The target is the exo-alpha-sialidase of Calorimonas adulescens.

Target sequence: MEERPGQLWSDVKGNINQVYSRVLTGIGFANDKIGFLCFRYESADFTPAICRTQDGWITWKKVSITLPSKFDGYGITPLSPAFDGLHDTLPLLLYREDGTNFIIYLTSNDYGKTWTYDETSQSS

Starting binder sequence: QKLVNLSEKTFRNAIEFIFDALQELLDGPSTENLILFIIFLKQVAKNYKKKKKATDKFLKQLDDIEKGGGSASALLDIIEEFFKEVFNQ

Here is the predicted structure of the unmutated complex.
Amino acid sequence: MEERPGQLWSDVKGNINQVYSRVLTGIGFANDKIGFLCFRYESADFTPAICRTQDGWITWKKVSITLPSKFDGYGITPLSPAFDGLHDTLPLLLYREDGTNFIIYLTSNDYGKTWTYDETSQSS
Amino acid sequence: QKLVNLSEKTFRNAIEFIFDALQELLDGPSTENLILFIIFLKQVAKNYKKKKKATDKFLKQLDDIEKGGGSASALLDIIEEFFKEVFNQ
């Protein structure tokens, strides 16, 4: 796969170009090689995309997350992850059609390869 | 967020992706918030420590558009100018 200047990068990064109905909602950098692109969907057909690179924004892979069942039924908008080296966080905006919305935080200790929900890590 | 020192290659990839995503906004239906794109561009530019004059000018232009209520086409114009200054010298 080859990048072209002034072209949409998603067509070089595998299936990320297949998200035309998705909205970019977050970016993040753990270091020069590891970074994130986060998307929400315009429709309910697919889950939001949390895409991770480990080769300096050349190739991308989706990261799966699993939330406790108490969050079933919410739409999810992933925001910009923040990396400080030990307690990396990924904010998720949870929402539903009755207007309820709030943010939860996932944490990582492996530069965003995995993200976990920990009740004790949430800010009040 | 801790600032990282992006290489020229990674910085170029990030700016070009955001530019292409914004250009898609102009060419079709979109619900994107222009302010959000400005925030993303500032995040990327702050993590690149080379070409300080061009980068500082770019950050000021982004601030001006954010405060003045500029358009997506104005934003694309300053991104193109910035790209030429940083990568084409």

Every structure described here, and every gain, loss or lack of effect, is a computed estimate rather than a measurement.

The first variant, L6R+D20Q, is predicted to diminish binding sharply relative to the starting design, which serves as the reference unless a variant improves on it. In the reference, binder loop residue L6 rests against target F29, and D20 in binder helix 1 hydrogen-bonds to the backbone of target W9. The variant cannot be placed reliably on the target, and this pair alone does not show which edit is responsible.

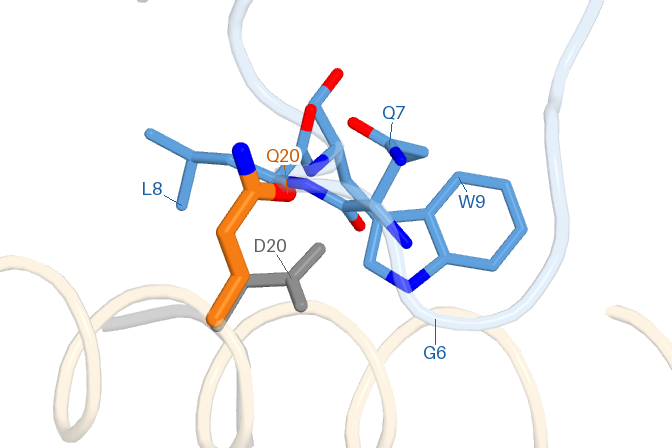
D20Q laid onto the reference pose near target Q7, L8 and W9, with the old side chain in gray, the new one in orange and target residues in blue. Only one of the repeated predictions is pictured each time, with dashes for its possible hydrogen bonds; the text goes by what most predictions agree on, which may be fewer bonds.

K9F+I18K, two edits in helix 1, is computed to be strongly unfavorable. Binder K9 originally lies against target I58, while binder I18 only grazes target I27. No dependable bound structure emerges for the variant. A charge near the nonpolar I27 could be costly, but its effect cannot be separated from that of the new phenylalanine.

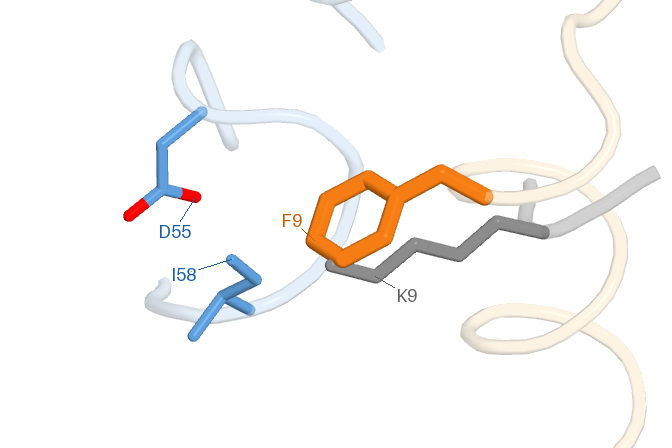
K9F with target D55 and I58.

On its own, L6R is predicted to be very harmful. Leucine's contact with target F29 gives way to a complex whose arrangement is again uncertain, so the arginine is enough to cause a large loss without D20Q. A long, charged side chain is probably a poor substitute for leucine against this aromatic ring.

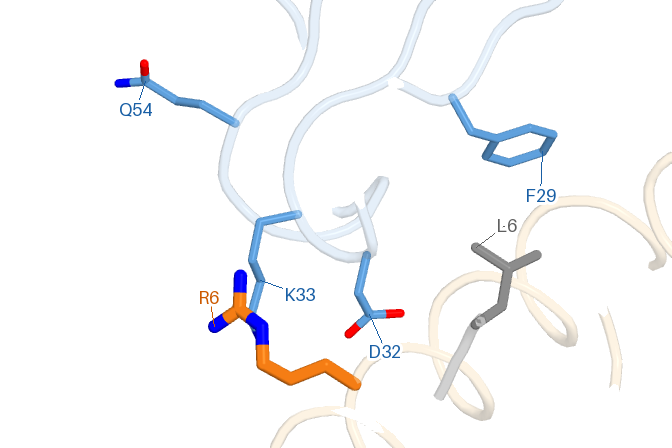
L6R superimposed on the reference pose, with target F29, D32, K33 and Q54.

The variant Q1M+T10P is computed to be unfavorable. At the binder's N-terminus, Q1 hydrogen-bonds to the backbone of target F29 and F83, whereas methionine finds no lasting partner. In helix 1, T10 hydrogen-bonds to both the backbone and side chain of target D32 and touches target W57; proline merely sits against target D32 and G56. Both edits remove hydrogen bonds, and proline may also strain the helix, so either could account for the loss.

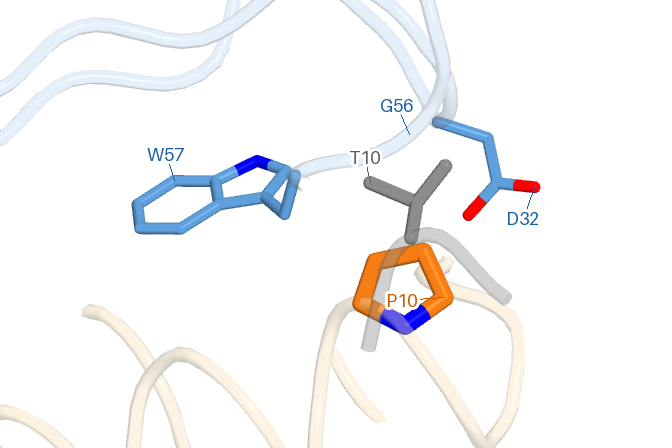
T10P beside target D32, G56 and W57.

G28T is predicted to be harmless but brings no gain, and it is not kept. Neither glycine nor threonine at this binder loop position makes a persistent contact with the target.

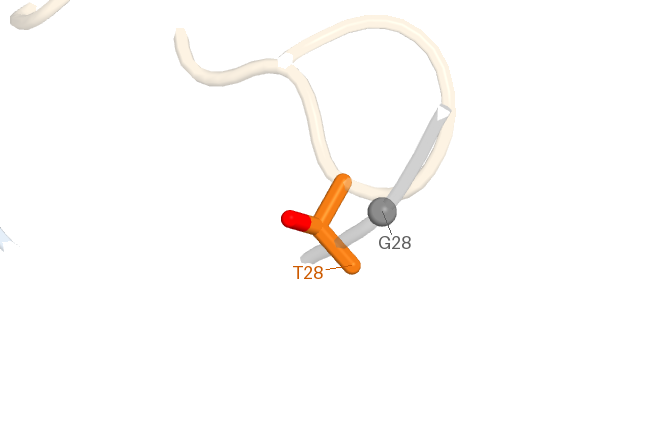
G28T, with no target residue near enough to be drawn.

L6G is computed to be highly unfavorable. Glycine removes the side chain that rests on target F29, and the binder's placement becomes unreliable. Since glycine brings neither charge nor bulk, the simplest reading of L6G and L6R together is that the binder depends on leucine's hydrophobic contact here. Glycine may also loosen the N-terminal loop.

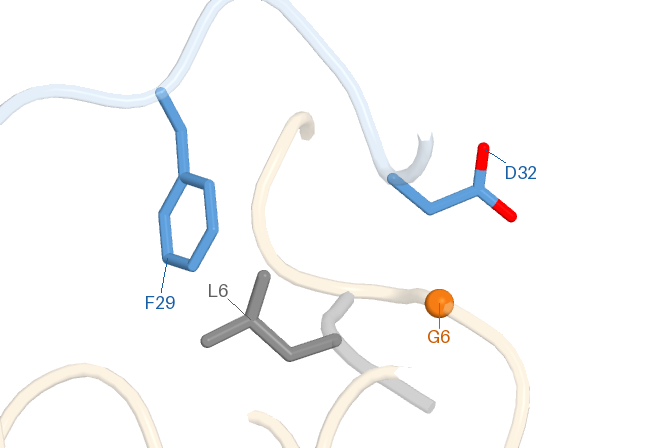
L6G with target F29 and D32.

In helix 1, R12F is predicted to diminish binding. Neither side chain engages the target steadily, yet the binder shifts: its N47 comes against target F29, and its F17 loses contact with target F39. The effect appears indirect, and the contacts at position 12 do not explain it.

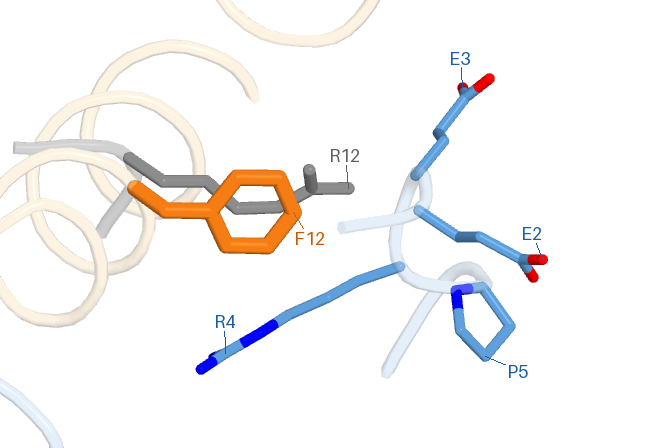
R12F with target E2, E3, R4 and P5.

The computed effect of K9A is neutral, so the starting design remains the reference. Shortening this helix 1 lysine removes its contact with target I58 at no evident cost, which suggests that the lysine contributes little overall.

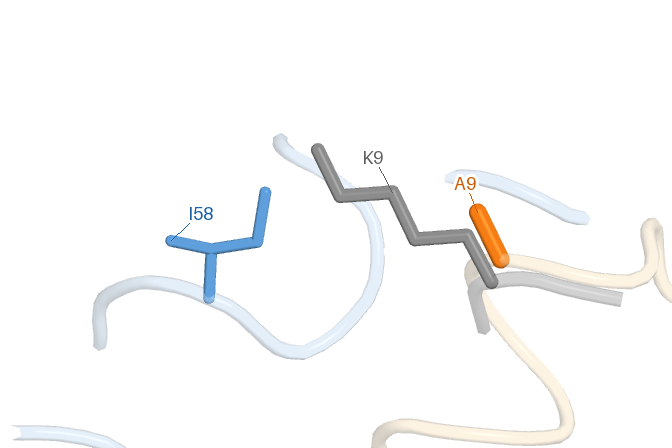
K9A next to target I58.

A21Y is predicted to boost binding and becomes the new reference. Alanine at this helix 1 position has no stable contact with the target. Tyrosine reaches target W9, L24 and F39 and forms hydrogen bonds to the backbone of target R22 and L24. Its two chemical features probably both suit the site, with the ring covering a hydrophobic patch and the hydroxyl pairing with nearby backbone groups.

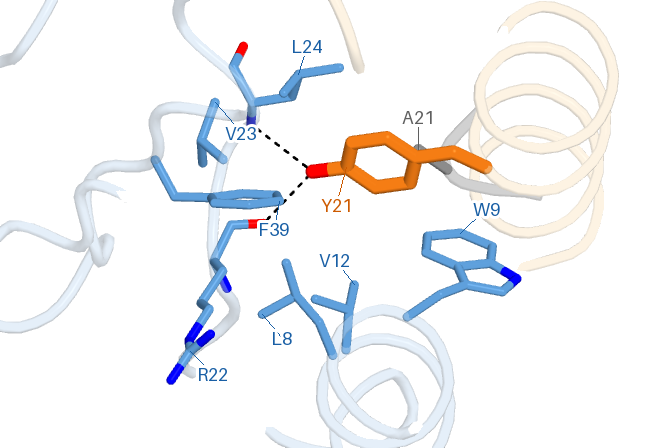
A21Y among target W9, R22, L24 and F39.

Added to the A21Y design, N33E is computed to be favorable, and the reference now carries both edits. The original asparagine, in binder helix 2, has no lasting partner on the target, and the glutamate only brushes target V23. So faint a contact does not account for the gain. Glutamate generally suits a helix better than asparagine does, particularly near its N-terminal end, so a steadier helix 2 is one possible explanation.

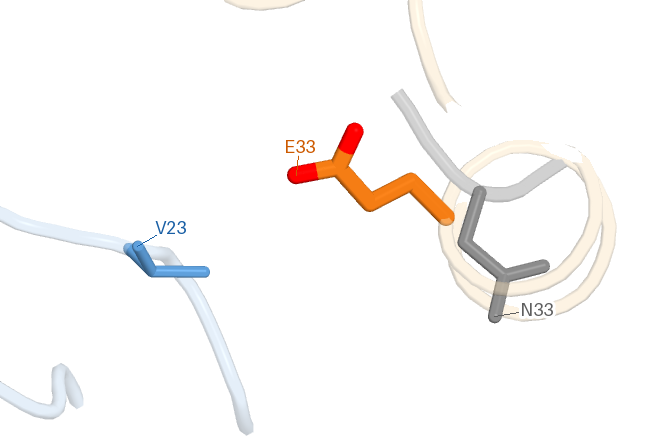
N33E beside target V23.

With K2Q, predicted binding is essentially unchanged, and the lysine is retained. Either residue at this position in the binder's N-terminal loop lies against target D84 and forms a main-chain hydrogen bond with the backbone of target F83. Such a bond needs no particular side chain, which probably explains why the exchange is tolerated.

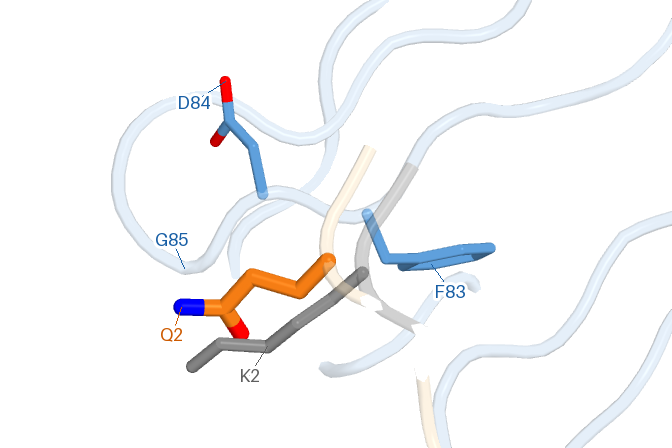
K2Q with target F83, D84 and G85.

K84R, in binder helix 4, is computed to be neutral and is not carried forward. The edit preserves the positive charge, and neither side chain stays in touch with the target. Elsewhere, binder Q43 gains a hydrogen bond to the backbone of target I27, without any overall benefit.

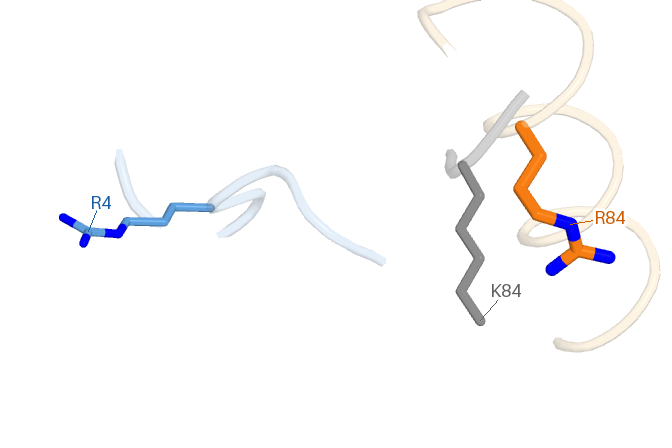
K84R with target R4.

In helix 2, F40L is predicted to be harmful. Binder F40 lies across target L24, T25, G26 and I27, and leucine keeps these contacts except the one with T25. Helix 1 is also affected: binder F17 gains target F39, but binder T10 loses target G56 and binder A14 loses target F29. A broad, flat ring probably covers this stretch of strand, where glycine leaves the backbone open, better than a smaller, branched side chain does.

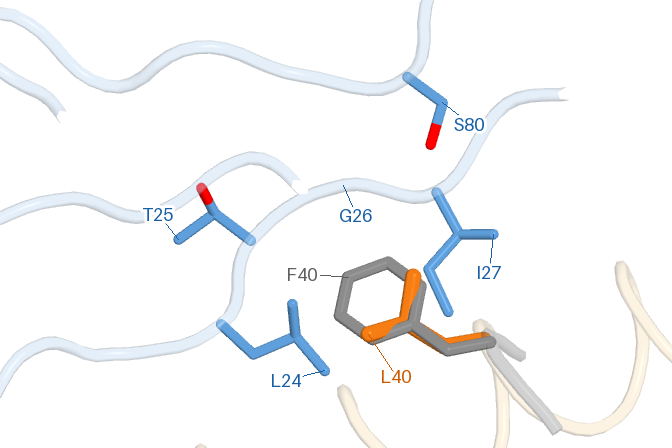
F40L over target L24, T25, G26 and I27, with S80 nearby.

The helix 2 pair F40T+V44F is predicted to leave binding about the same, so the reference stands. Threonine at position 40 retains only the contact with target I27. At position 44, where valine touches target F29, phenylalanine reaches target I27 and W57 as well. The binder moves, bringing its F17 against target K13 and L24 and its Y21 against target I16. In exchange, binder A14 leaves target F29, binder Q43 leaves target I27, and Y21 loses its hydrogen bond to the backbone of target R22. Given the cost of F40L, the new ring at 44 may compensate for the one removed at 40, although neither edit is examined alone.

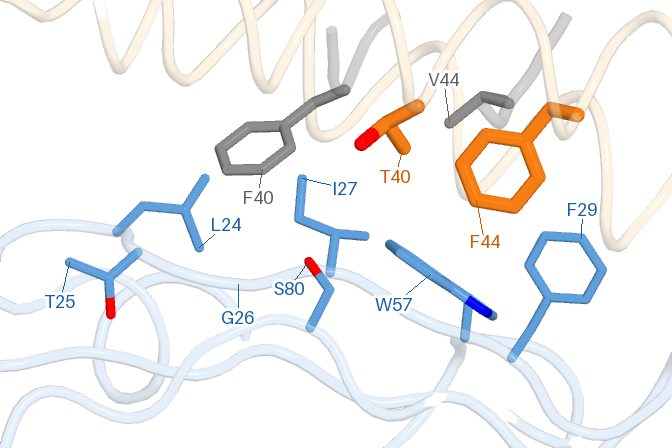
F40T+V44F with target L24, G26, I27, F29 and W57.

L6I is computed to be unfavorable. Isoleucine still touches target F29, but the binder settles differently. Its Y21 loses the hydrogen bonds to the backbone of target R22 and L24, and its A14 parts from target F29. New helix 2 contacts do not make up the difference: binder E33 meets target V23 and hydrogen-bonds to the backbone of target L24, which binder L36 also touches. The loss is milder than with arginine or glycine, suggesting that hydrophobic character supplies part of what position 6 needs and leucine's particular shape supplies the rest.

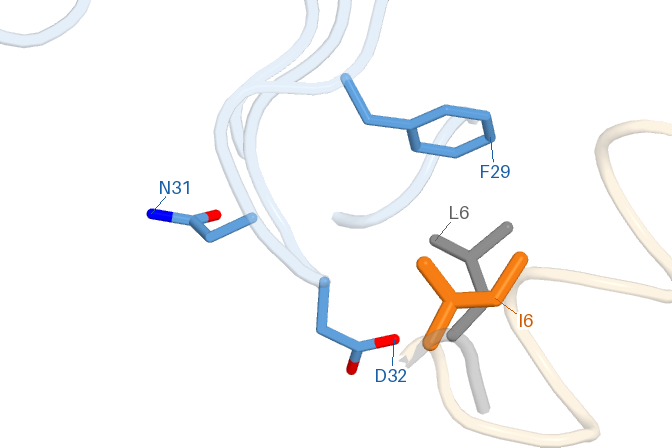
L6I near target F29, N31 and D32.

For N47E, in helix 2, the prediction is diminished binding. Asparagine is only at the fringe of target F29, whereas glutamate lies against it, and the binder shifts. Binder E33 and L36 gain the same contacts as in the L6I variant. Meanwhile, binder A14 loses target F29, binder F40 loses target L24, and binder Y21 no longer bonds to the backbone of target R22. A carboxylate is probably a poor neighbor for the nonpolar ring, though the loss could also stem from the wider rearrangement.

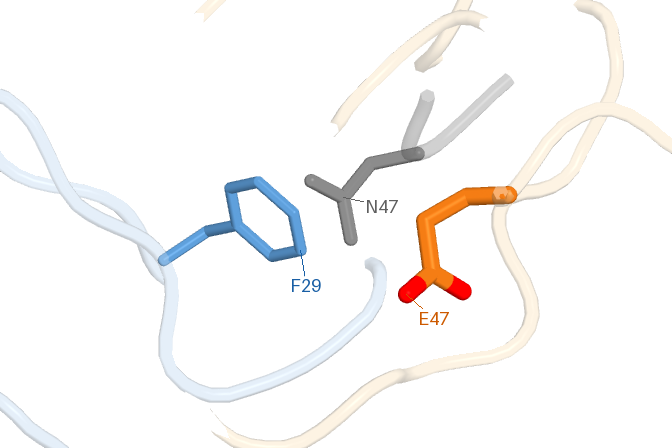
N47E beside target F29.

K9E+E24G, both in helix 1, is predicted to be helpful, and this variant becomes the reference. Lysine at position 9 rests on target I58, which the glutamate scarcely reaches. At position 24, glutamate's marginal contact with target W9 disappears with the change to glycine. The edited positions thus touch the target less than before, and their contacts do not explain the improvement. The altered distribution of charge along the helix may matter, but neither edit can be credited separately.

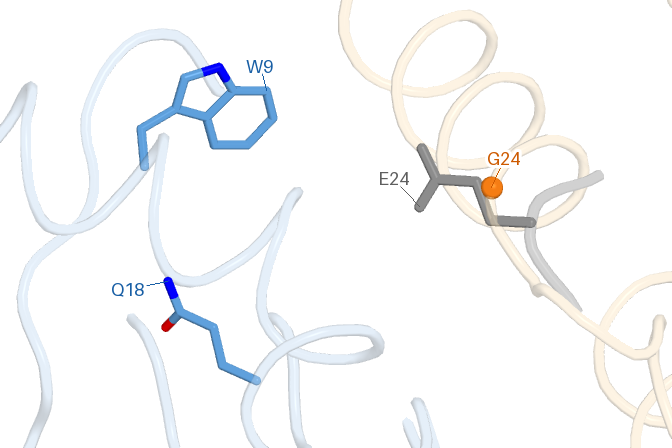
E24G with target W9 and Q18.

D77A is predicted to be harmless, with no advantage that would lead to its being kept. This helix 4 position has no steady interaction with the target as either aspartate or alanine, in keeping with the neutral result for K84R in the same helix.

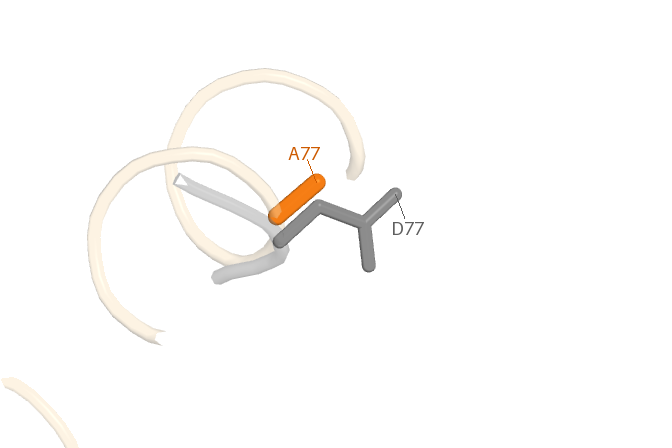
D77A, with no target residue within drawing range.

F40R is computed to be strongly unfavorable, and the reference is unchanged. Arginine still touches target I27 and forms a hydrogen bond to target S80, but it gives up phenylalanine's contacts with target L24, T25 and G26. Binder I18 comes against target I27 as binder Q43 leaves it, and binder K2 loses its main-chain hydrogen bond with target F83. The new polar bond apparently cannot repay the loss of nonpolar coverage. Placing a charge on this surface may be why arginine costs more than leucine.

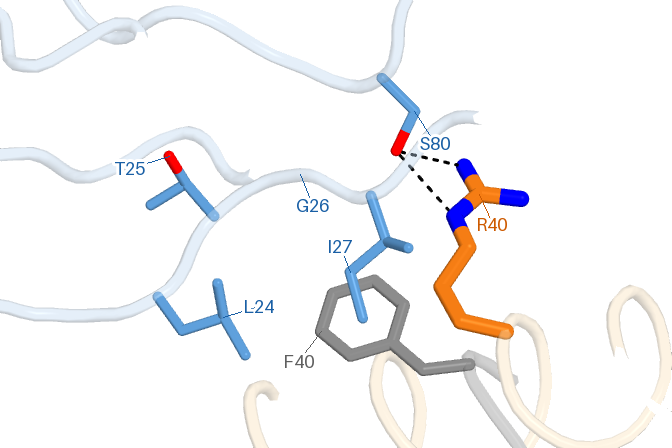
F40R with target L24, T25, G26, I27 and S80.

The best design overall is K9E+A21Y+E24G+N33E. It is predicted to bind far better than the starting design, and its interface is modelled with confidence.

Final binder sequence: QKLVNLSEETFRNAIEFIFDYLQGLLDGPSTEELILFIIFLKQVAKNYKKKKKATDKFLKQLDDIEKGGGSASALLDIIEEFFKEVFNQ

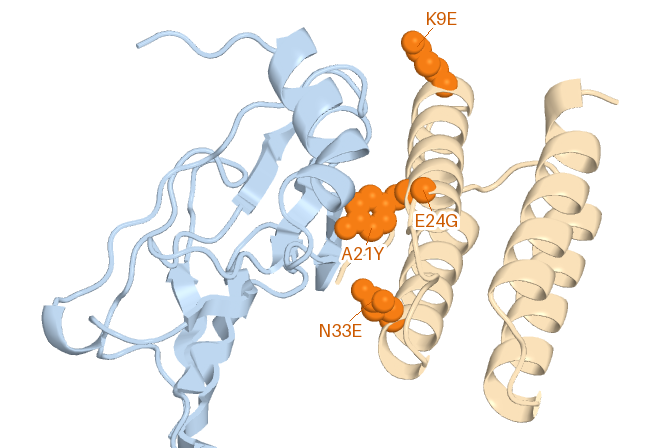
The whole final complex, with the target in pale blue, the binder in pale orange and the side chains that differ from the start as orange spheres.

The predictions favor a binder that covers the target's hydrophobic surface, from W9, L24 and F39 across to I27, F29 and W57, with well-fitted nonpolar side chains. Binder position 6 does best with leucine against target F29. Position 40 does best with phenylalanine across target L24 through I27, and removal of that ring is tolerated only in the variant that adds one at position 44. At position 21, tyrosine is favored over alanine, and in the final model it touches target L24 and F39 while hydrogen-bonding to the L24 backbone. Binder A14 and F17, both against target W57, and F37, against target L24, also belong to this surface, although no variant tests them.

Polar contacts border the hydrophobic core. In the final model, binder Q1 and K2 bond to the backbone of target F83, binder S7 and T10 to target D32, and binder N13 to the backbone of target G56, while binder D20 forms a salt bridge with target K13. The predictions favor keeping Q1 and T10, judged as a pair. They also favor glutamate at position 33 and the K9E+E24G combination, for reasons the contacts leave open.

The edits to avoid, by the same predictions, are those that remove or reshape the side chain of binder L6, shrink F40 without compensation, or place a charge against the nonpolar surface from positions 6, 40 or 47. Changes at binder positions 28, 77 and 84, which do not engage the target, are computed to be neutral, but R12F shows that a position without steady contacts is not always free to vary.